# Fitting a minibinder to a helix and loop on an Enterobacterales peptidase

This site on a peptidase from Enterobacterales poses a mixed chemical problem. Its helices expose nonpolar side chains among charged ones, while an adjoining loop offers backbone groups for hydrogen bonding. A binder has to cover the greasy surface without stranding the polar groups. Every structure and outcome here comes from computer prediction, and none is measured.

Target sequence: MTTIAWDGVVLASDTQSTTGDMICSLKEKKIFQLKENEMWNINGEKIQAFGAAGDCGCETAIIEHLVTGMNYKSDFPEIMSFSAIAIVGKNVSYLIFKEKDKKTASISLHIDFFSVGSGSVIARTAMSLGRNAIEAVKVAIDMDVYSGGDVNLYRIE

Starting binder: MVELTKDEIKLIVAALILAMIESGDTDDFARSLKGPKTREMASELKKNFSIEELERMLEENGLKAPF

Backbone model:
């Protein structure tokens, strides 16, 4: 369970992992940045970072496709589900939704702020009310049982 | 540390109720909320407002239904 928020400049997350109703960690990494000497690509566009909410291990599957070039034909395990925000640049992201029992993900270019995960509605409403991504994640941590820990972030230059 | 007004919290809870209804989720969404005052507000809004009234509440405050 997770809150990921993007305000057009900052991609932020909580750090809580939960199995059932149990907190497993308050230091879970949910934001991933492009490393030196790697290229991440969706539909021919360079990706700087992403945040993911969903099944354990989804970040590894996402990275494998980012390295080879992700598109609408990219296959994921059918049992895997996740939602992700992949950063292109200021105000520009890809939204990636993989549903259980589908081979591929929905991939769409998005302008403006967005959020995914168990606290996404809380965070998105907070951002609609004028809060930034860091503040939106803090609100979700305060209100969502499945979100917690610290705020991790990536800031576009 | 982020201070929200009661009206802002109410709008967030209204958005949560609408999202629950849209998803068809029958789980007790109040279990996902921290704090007894917030859960009480969620129960009150769900009891006293129709879907259309909650949607209007968000729209009147410049918000889209969360989807």
């Amino acid at each position: 369970m997770t809150t990921i928020a993007w305000d057009g400049v900052v991609l932020a997350s909580d750090t809580q992992s939960t199995t059932g109703d149990m907190i497993c960690s308050l230091k879970e990494k949910k934001i991933f940045q492009l490393k030196e000497n790697e290229m991440w690509n969706i539909n021919g566009e360079k990706i700087q970072a992403f945040g993911a909410a969903g099944d354990c291990g989804c970040e590894t599957a996402i990275i494998e496709h980012l390295v080879t070039g992700m598109n609408y034909k990219s296959d994921f395990p059918e049992i895997m589900s996740f939602s992700a925000i992949a950063i292109v640049g200021k105000n520009v992201s890809y939204l990636i939704f993989k549903e259980k029992d589908k081979k591929t993900a929905s991939i769409s270019l998005h302008i403006d702020f967005f959020s995914v995960g168990s606290g996404s509605v809380i965070a998105r409403t907070a951002m609609s009310l004028g809060r930034n991504a860091i503040e939106a994640v803090k609100v979700a941590i305060d209100m969502d049982v499945y979100s917690g820990g610290d705020v991790n972030l990536y800031r576009i230059e | 540390m982020v201070e929200l007004t009661k009206d802002e919290i109410k709008l967030i809870v209204a958005a949560l109720i609408l999202a629950m209804i849209e998803s068809g989720d029958t789980d007790d969404f109040a279990r996902s909320l921290k704090g007894p005052k917030t859960r009480e507000m969620a129960s009150e809004l769900k009891k006293n407002f129709s879907i259309e009234e909650l949607e209007r509440m968000l729209e009147e405050n410049g918000l889209k239904a969360p989807f």

All mutations are in the 67-residue binder, and residues numbered above 67 belong to the target. Each trial is compared with the parent sequence, the best design up to that point.

## Trial 1

Leucine 16 goes to lysine and alanine 19 to glutamine, both in the binder's first helix. Both old residues touch Val121, and Leu16 also meets Ile122.

The variant is predicted to bind better and becomes the parent sequence. Lys16 hydrogen-bonds to the Ser118 backbone, while Gln19 stays against Val121. Long side chains with polar tips probably suit this edge of the nonpolar patch, though either mutation could be responsible.

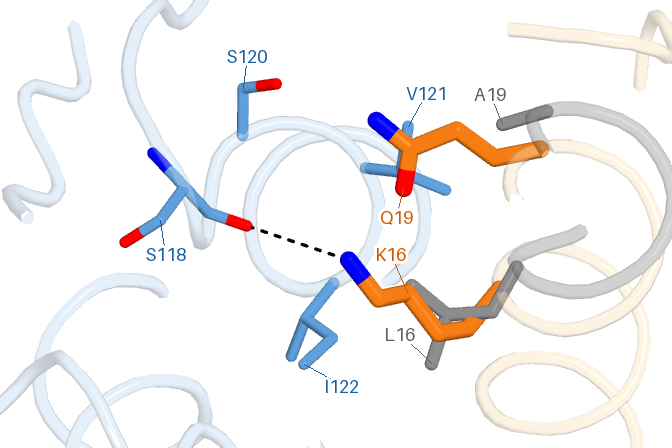
Leucine 16 to lysine and alanine 19 to glutamine near Ser118, Val121 and Ile122, with old side chains gray, new ones orange and target residues blue. Here and below, any dashes link polar atoms that lie close in one sampled model; only those that persist from model to model count as bonds in the text.

## Trial 2

The mutations are valine 2 to isoleucine, leucine 4 to phenylalanine, glutamate 8 to valine and threonine 38 to valine. Val2 and Leu4 share Val139, Glu8 forms a salt bridge with Arg131, and Thr38 touches Met143.

A large predicted loss follows. Phe4 reaches Arg131, but the salt bridge and Glu3's backbone hydrogen bond to that arginine disappear. Nonpolar contact seems a poor substitute for them.

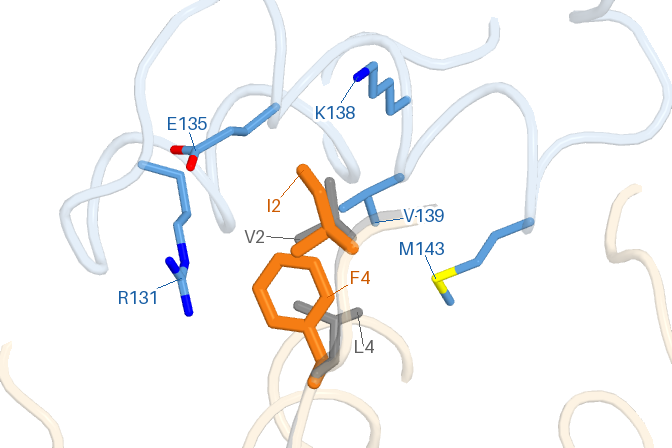
Valine 2 to isoleucine and leucine 4 to phenylalanine near Arg131, Lys138 and Val139.

## Trial 3

Glutamate 8 goes to lysine, isoleucine 9 to methionine, and leucine 11 and threonine 38 each to tryptophan. Glu8 pairs with Arg131, Leu11 touches Leu129, and Ile9 and Thr38 meet Met143.

This design is predicted to bind far worse, with no reliable placement on the target. Charge repulsion from Arg131 and crowding by the tryptophans are both plausible causes.

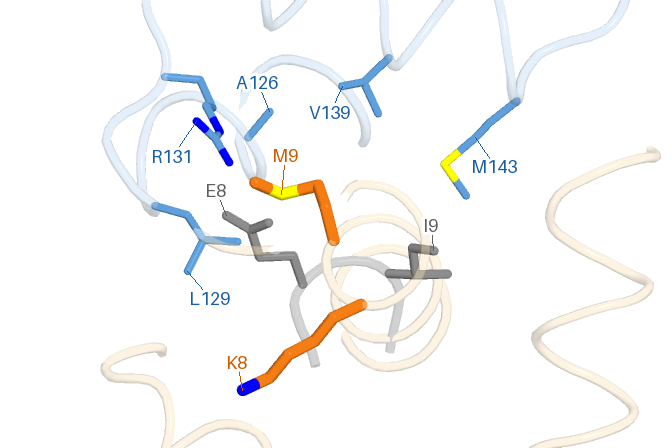
Isoleucine 9 to methionine and glutamate 8 to lysine near Leu129, Arg131 and Met143.

## Trial 4

Here we have glutamate 3 to threonine, leucine 4 to lysine, leucine 11 to glutamine and phenylalanine 67 to leucine. The originals contact Arg131, Val139, Leu129 and the Arg124–Thr125 pair, respectively.

The predicted loss is large. Thr3 keeps the backbone hydrogen bond and Lys4 gains a salt bridge to Asp142, but Gln11 only grazes the target, Leu67 lets go, and Ile12 loses Leu129. Thinner coverage of the target helix may outweigh the new charge pair.

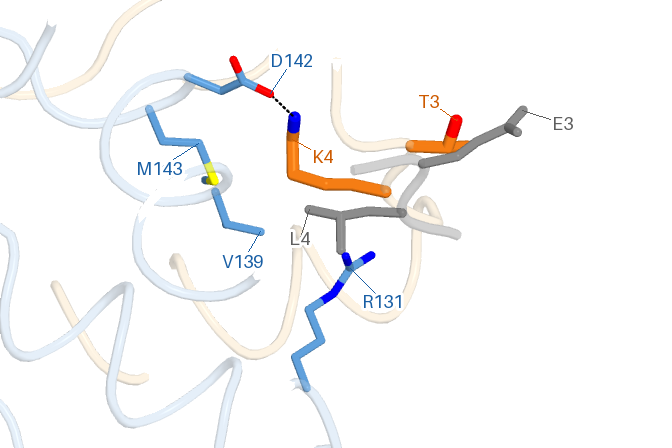
Leucine 4 to lysine and glutamate 3 to threonine near Arg131, Val139 and Asp142.

## Trial 5

Glutamate 8, Arg131's partner, goes to tyrosine, and lysine 34 to aspartate. Lys34 sits in a binder loop and hydrogen-bonds to the backbone of Ile141, Met143, Asp144 and Ser147.

The variant is predicted to bind much worse, and its position is uncertain. Tyrosine cannot make the salt bridge, and aspartate probably fares badly among backbone carbonyls and two target aspartates.

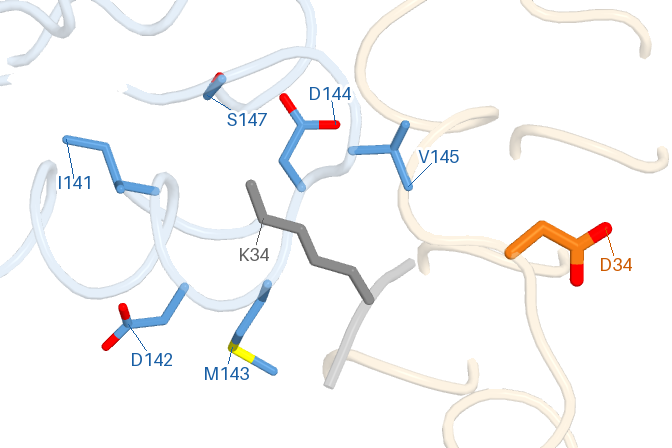
Lysine 34 to aspartate, laid onto the parent's pose near Ile141 through Val145 and Ser147.

## Trial 6

Glutamate 3 goes to tryptophan and lysine 34 to glutamine. Glu3 holds Arg131 through its backbone, while Lys34 engages the target from Ile141 to Ser147.

Predicted binding is essentially unchanged, so the parent sequence stays. Trp3 keeps the backbone bond, and Gln34 retains those to Ile141, Met143 and Asp144, though not Ser147. A neutral hydrogen-bond donor can apparently stand in for lysine.

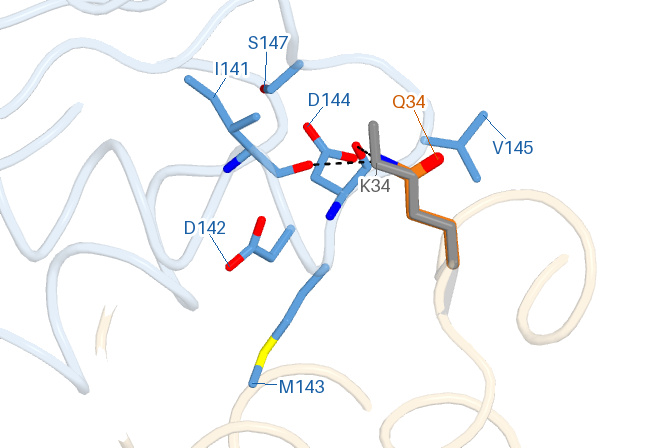
Lysine 34 to glutamine near Ile141, Met143, Asp144 and Ser147.

## Trial 7

This trial takes valine 2 to tyrosine, isoleucine 12 to leucine, glutamine 19 to asparagine and arginine 31 to lysine. Val2 lies against Arg131, Glu135, Lys138 and Val139, and Ile12 against Ile122, Thr125, Ala126, Leu129 and Met143. Gln19 touches Val121, and Arg31 brushes Val145.

The result is a large predicted loss. Tyr2 hydrogen-bonds to Asp142 but leaves Arg131 and Glu135, while Leu12 loses Ala126 and Leu129. Side-chain shape may matter at either position.

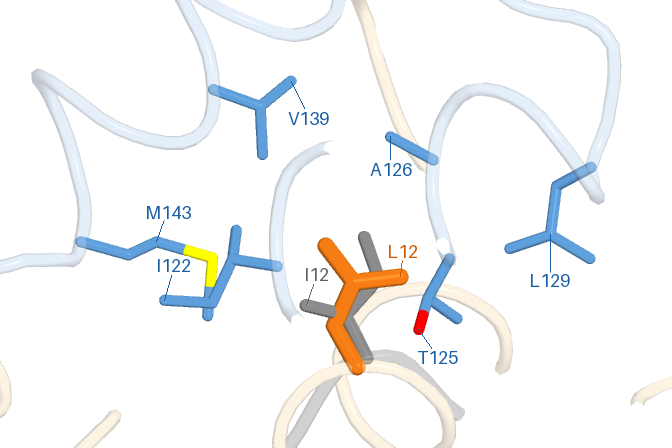
Isoleucine 12 to leucine among Ile122, Thr125, Ala126, Leu129 and Met143.

## Trial 8

Arginine 31, which skims Val145, goes to lysine, and phenylalanine 67, resting on Arg124 and Thr125, goes to valine.

The prediction hardly moves, and the parent sequence is kept. Lys31 remains peripheral and Val67 makes no lasting contact, suggesting that the terminal ring contributes little.

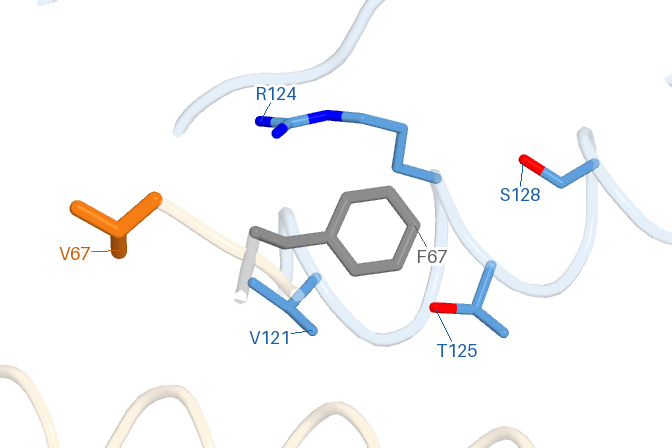
Phenylalanine 67 to valine near Arg124 and Thr125.

## Trial 9

Isoleucine 9 goes to phenylalanine and isoleucine 12 to serine. Both isoleucines touch Met143, and Ile12 also spans the target helix from Ile122 to Leu129.

The pair is predicted to bind far worse. Both new residues reach only Met143, and Ala15 loses Thr125. Serine is probably too small and polar to fill the center of the patch, although Phe9 may share the blame.

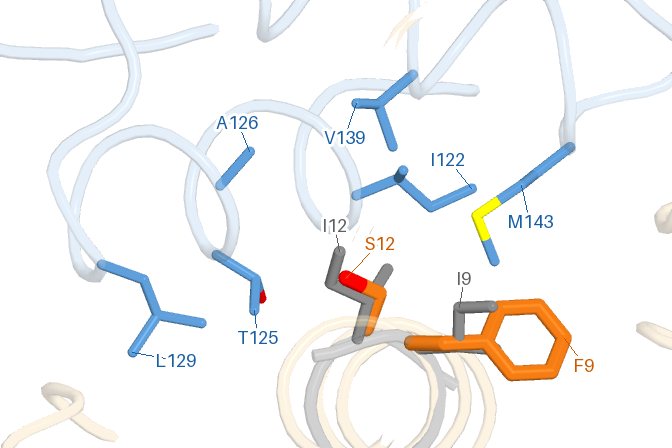
Isoleucine 12 to serine and isoleucine 9 to phenylalanine near Ile122, Leu129 and Met143.

## Trial 10

The mutations are glutamate 8 to aspartate, alanine 15 to valine, leucine 63 to alanine and phenylalanine 67 to glutamate. Glu8 pairs with Arg131, Ala15 touches Thr125, and the binder's tail sets Leu63 on Ser128 and Leu129 and Phe67 on Arg124 and Thr125.

Again the predicted loss is large. Val15 adds Val121, but both tail residues disengage, Lys16 loses Ser118, and Asp8 makes no salt bridge. Aspartate has the same charge as glutamate but seemingly lacks the reach.

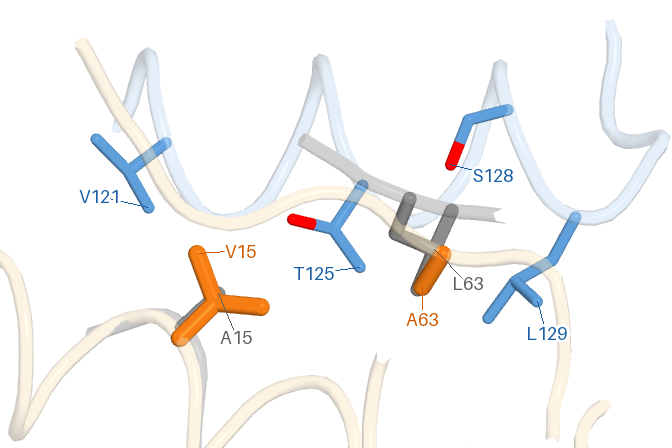
Alanine 15 to valine and leucine 63 to alanine near Val121, Thr125 and Leu129.

## Trial 11

Leucine 4 goes to methionine, glutamate 8 to valine, isoleucine 12 to phenylalanine and lysine 34 to tyrosine. The originals engage Val139, Arg131, the nonpolar patch and the target loop, respectively.

The design is predicted to bind much worse and finds no convincing fit. The rings may be too bulky, but with so many contacts altered, no single cause stands out.

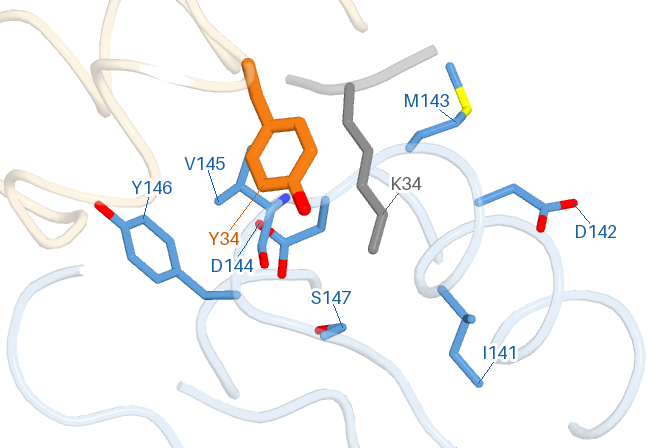
Lysine 34 to tyrosine, laid onto the parent's pose beside Ile141 through Ser147.

## Trial 12

Leucine 4, on Val139, goes to arginine, and leucine 63, on Ser128 and Leu129, goes to tyrosine.

A large predicted loss leaves the arrangement of the complex in doubt. Arg4 might be repelled by Arg131, or Tyr63 might crowd the target helix.

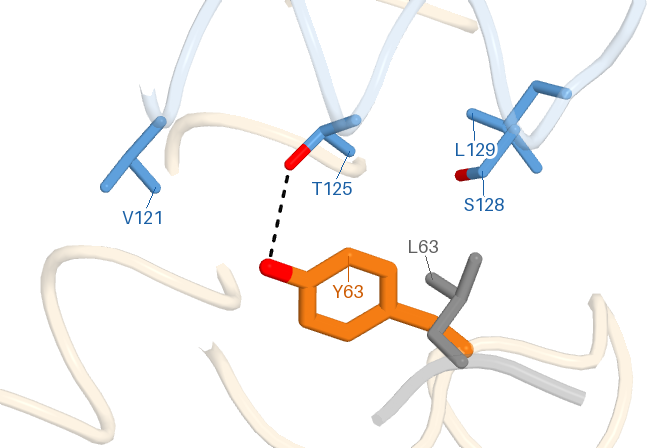
Leucine 63 to tyrosine near Thr125, Ser128 and Leu129.

## Trial 13

The changes are isoleucine 12 to lysine, arginine 31 to lysine, leucine 33 to tyrosine and lysine 34 to arginine. Ile12 fills the nonpolar patch, Arg31 and Leu33 graze Val145, and Lys34 bonds to the target loop.

This variant is predicted to bind far worse. It sits differently on the target, with Lys12 just brushing Leu129 and the other three making no stable contact. The cost of burying a charge at position 12 is one likely reason.

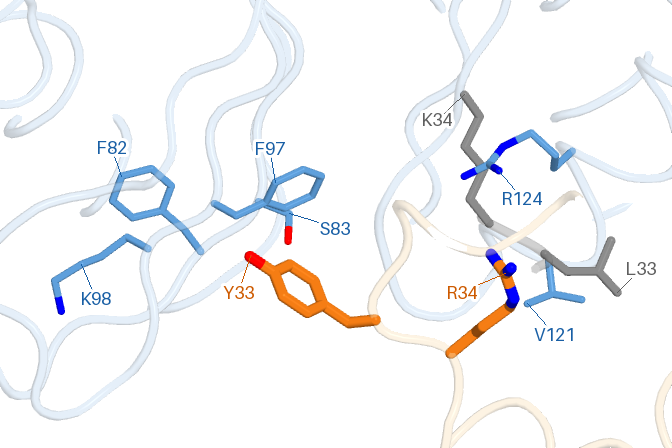
Lysine 34 to arginine and leucine 33 to tyrosine near Phe82, Phe97 and Arg124, with the parent laid onto the variant's pose.

## Trial 14

Lysine 16 goes to asparagine, serine 32 to threonine, lysine 34 to isoleucine and leucine 63 to aspartate. Lys16 bonds to Ser118, Ser32 to Val145 and Lys34 to the target loop, while Leu63 covers Leu129.

The predicted loss is large, and no dependable complex emerges. Isoleucine's side chain cannot donate hydrogen bonds, and aspartate is a poor partner for Leu129, so either could contribute.

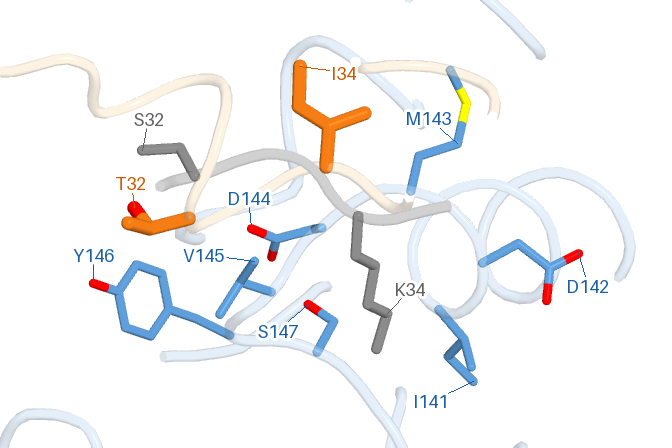
Lysine 34 to isoleucine and serine 32 to threonine, laid onto the parent's pose beside Ile141 through Ser147.

## Trial 15

Aspartate 25 goes to methionine, serine 32 to threonine, and proline 66 and phenylalanine 67 each to valine. Asp25 and Pro66 have no regular target partner, Ser32 pairs backbone to backbone with Val145, and Phe67 rests on Arg124 and Thr125.

A predicted gain makes this the new parent sequence. Thr32 keeps the backbone bond and adds contact with Tyr146. Val66 takes over Arg124 and Thr125, hydrogen-bonding to the arginine through its backbone, while Val67 skims Val121 and Met25 stays clear. Removing proline may let the tail settle, but the mutations' shares cannot be separated.

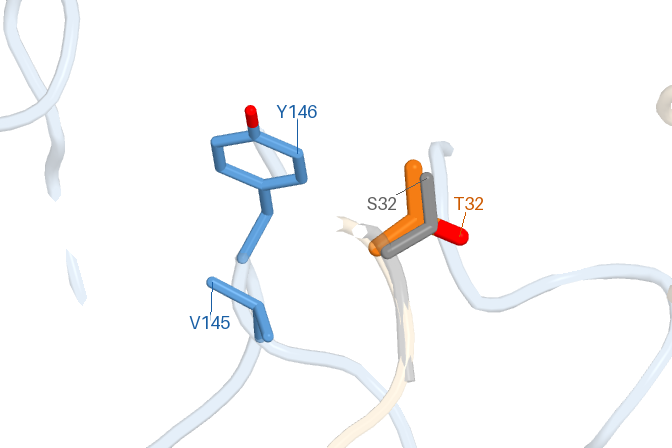
Serine 32 to threonine beside Val145 and Tyr146.

## Trial 16

Arginine 31 goes to asparagine, leucine 33 to aspartate, lysine 34 to glutamine and valine 67 to alanine. Lys34 bonds to the target loop, while the others touch lightly, Arg31 and Leu33 at Val145 and Val67 at Val121.

The design is predicted to bind much worse. The binder loop shifts: Ala30 now bonds to Met143, Thr32 loses Val145, and Gln34 merely grazes Asp142. Since trial 6 tolerates Gln34, suspicion falls on its neighbors, especially a charge replacing Leu33, which may support the loop.

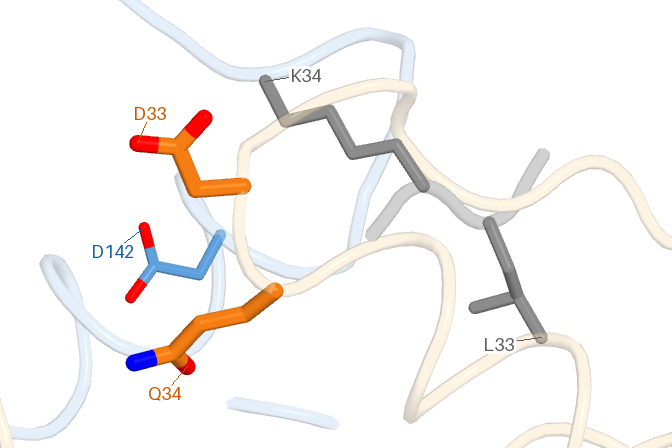
Lysine 34 to glutamine and leucine 33 to aspartate near Asp142, with the parent laid onto the variant's pose.

## What this target asks of a binder

The best design comes from trial 15 and carries its four mutations plus the two from trial 1. It is predicted to bind far better than the starting binder.

Final binder: MVELTKDEIKLIVAAKILQMIESGMTDDFARTLKGPKTREMASELKKNFSIEELERMLEENGLKAVV

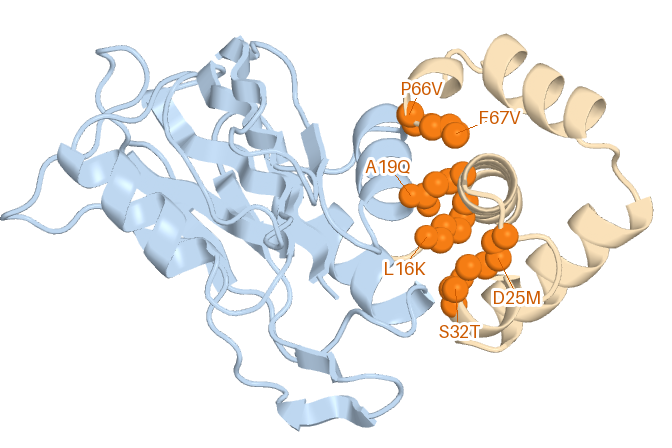
The final complex, with the target pale blue, the binder pale orange and side chains that differ from the start as orange spheres.

Every trial combines mutations, so preferences at single positions are inferences. The predictions favor a nonpolar center, with isoleucine at binder position 12 among Ile122, Thr125, Leu129 and Met143, supported by Ile9, Leu4 and Leu63. At the rim they favor glutamate at 8 to reach Arg131, and long polar side chains at 16 and 19 near Ser118 and Val121.

The target loop appears to want a slender hydrogen-bond donor at 34, lysine or glutamine, with Leu33 retained and Thr32 against Val145 and Tyr146. Val66 suits Arg124 and Thr125, while positions 3 and 67 look permissive. The predictions argue against polar or bulky residues in the center, losing the Arg131 salt bridge, and placing acidic residues at 33 or 34.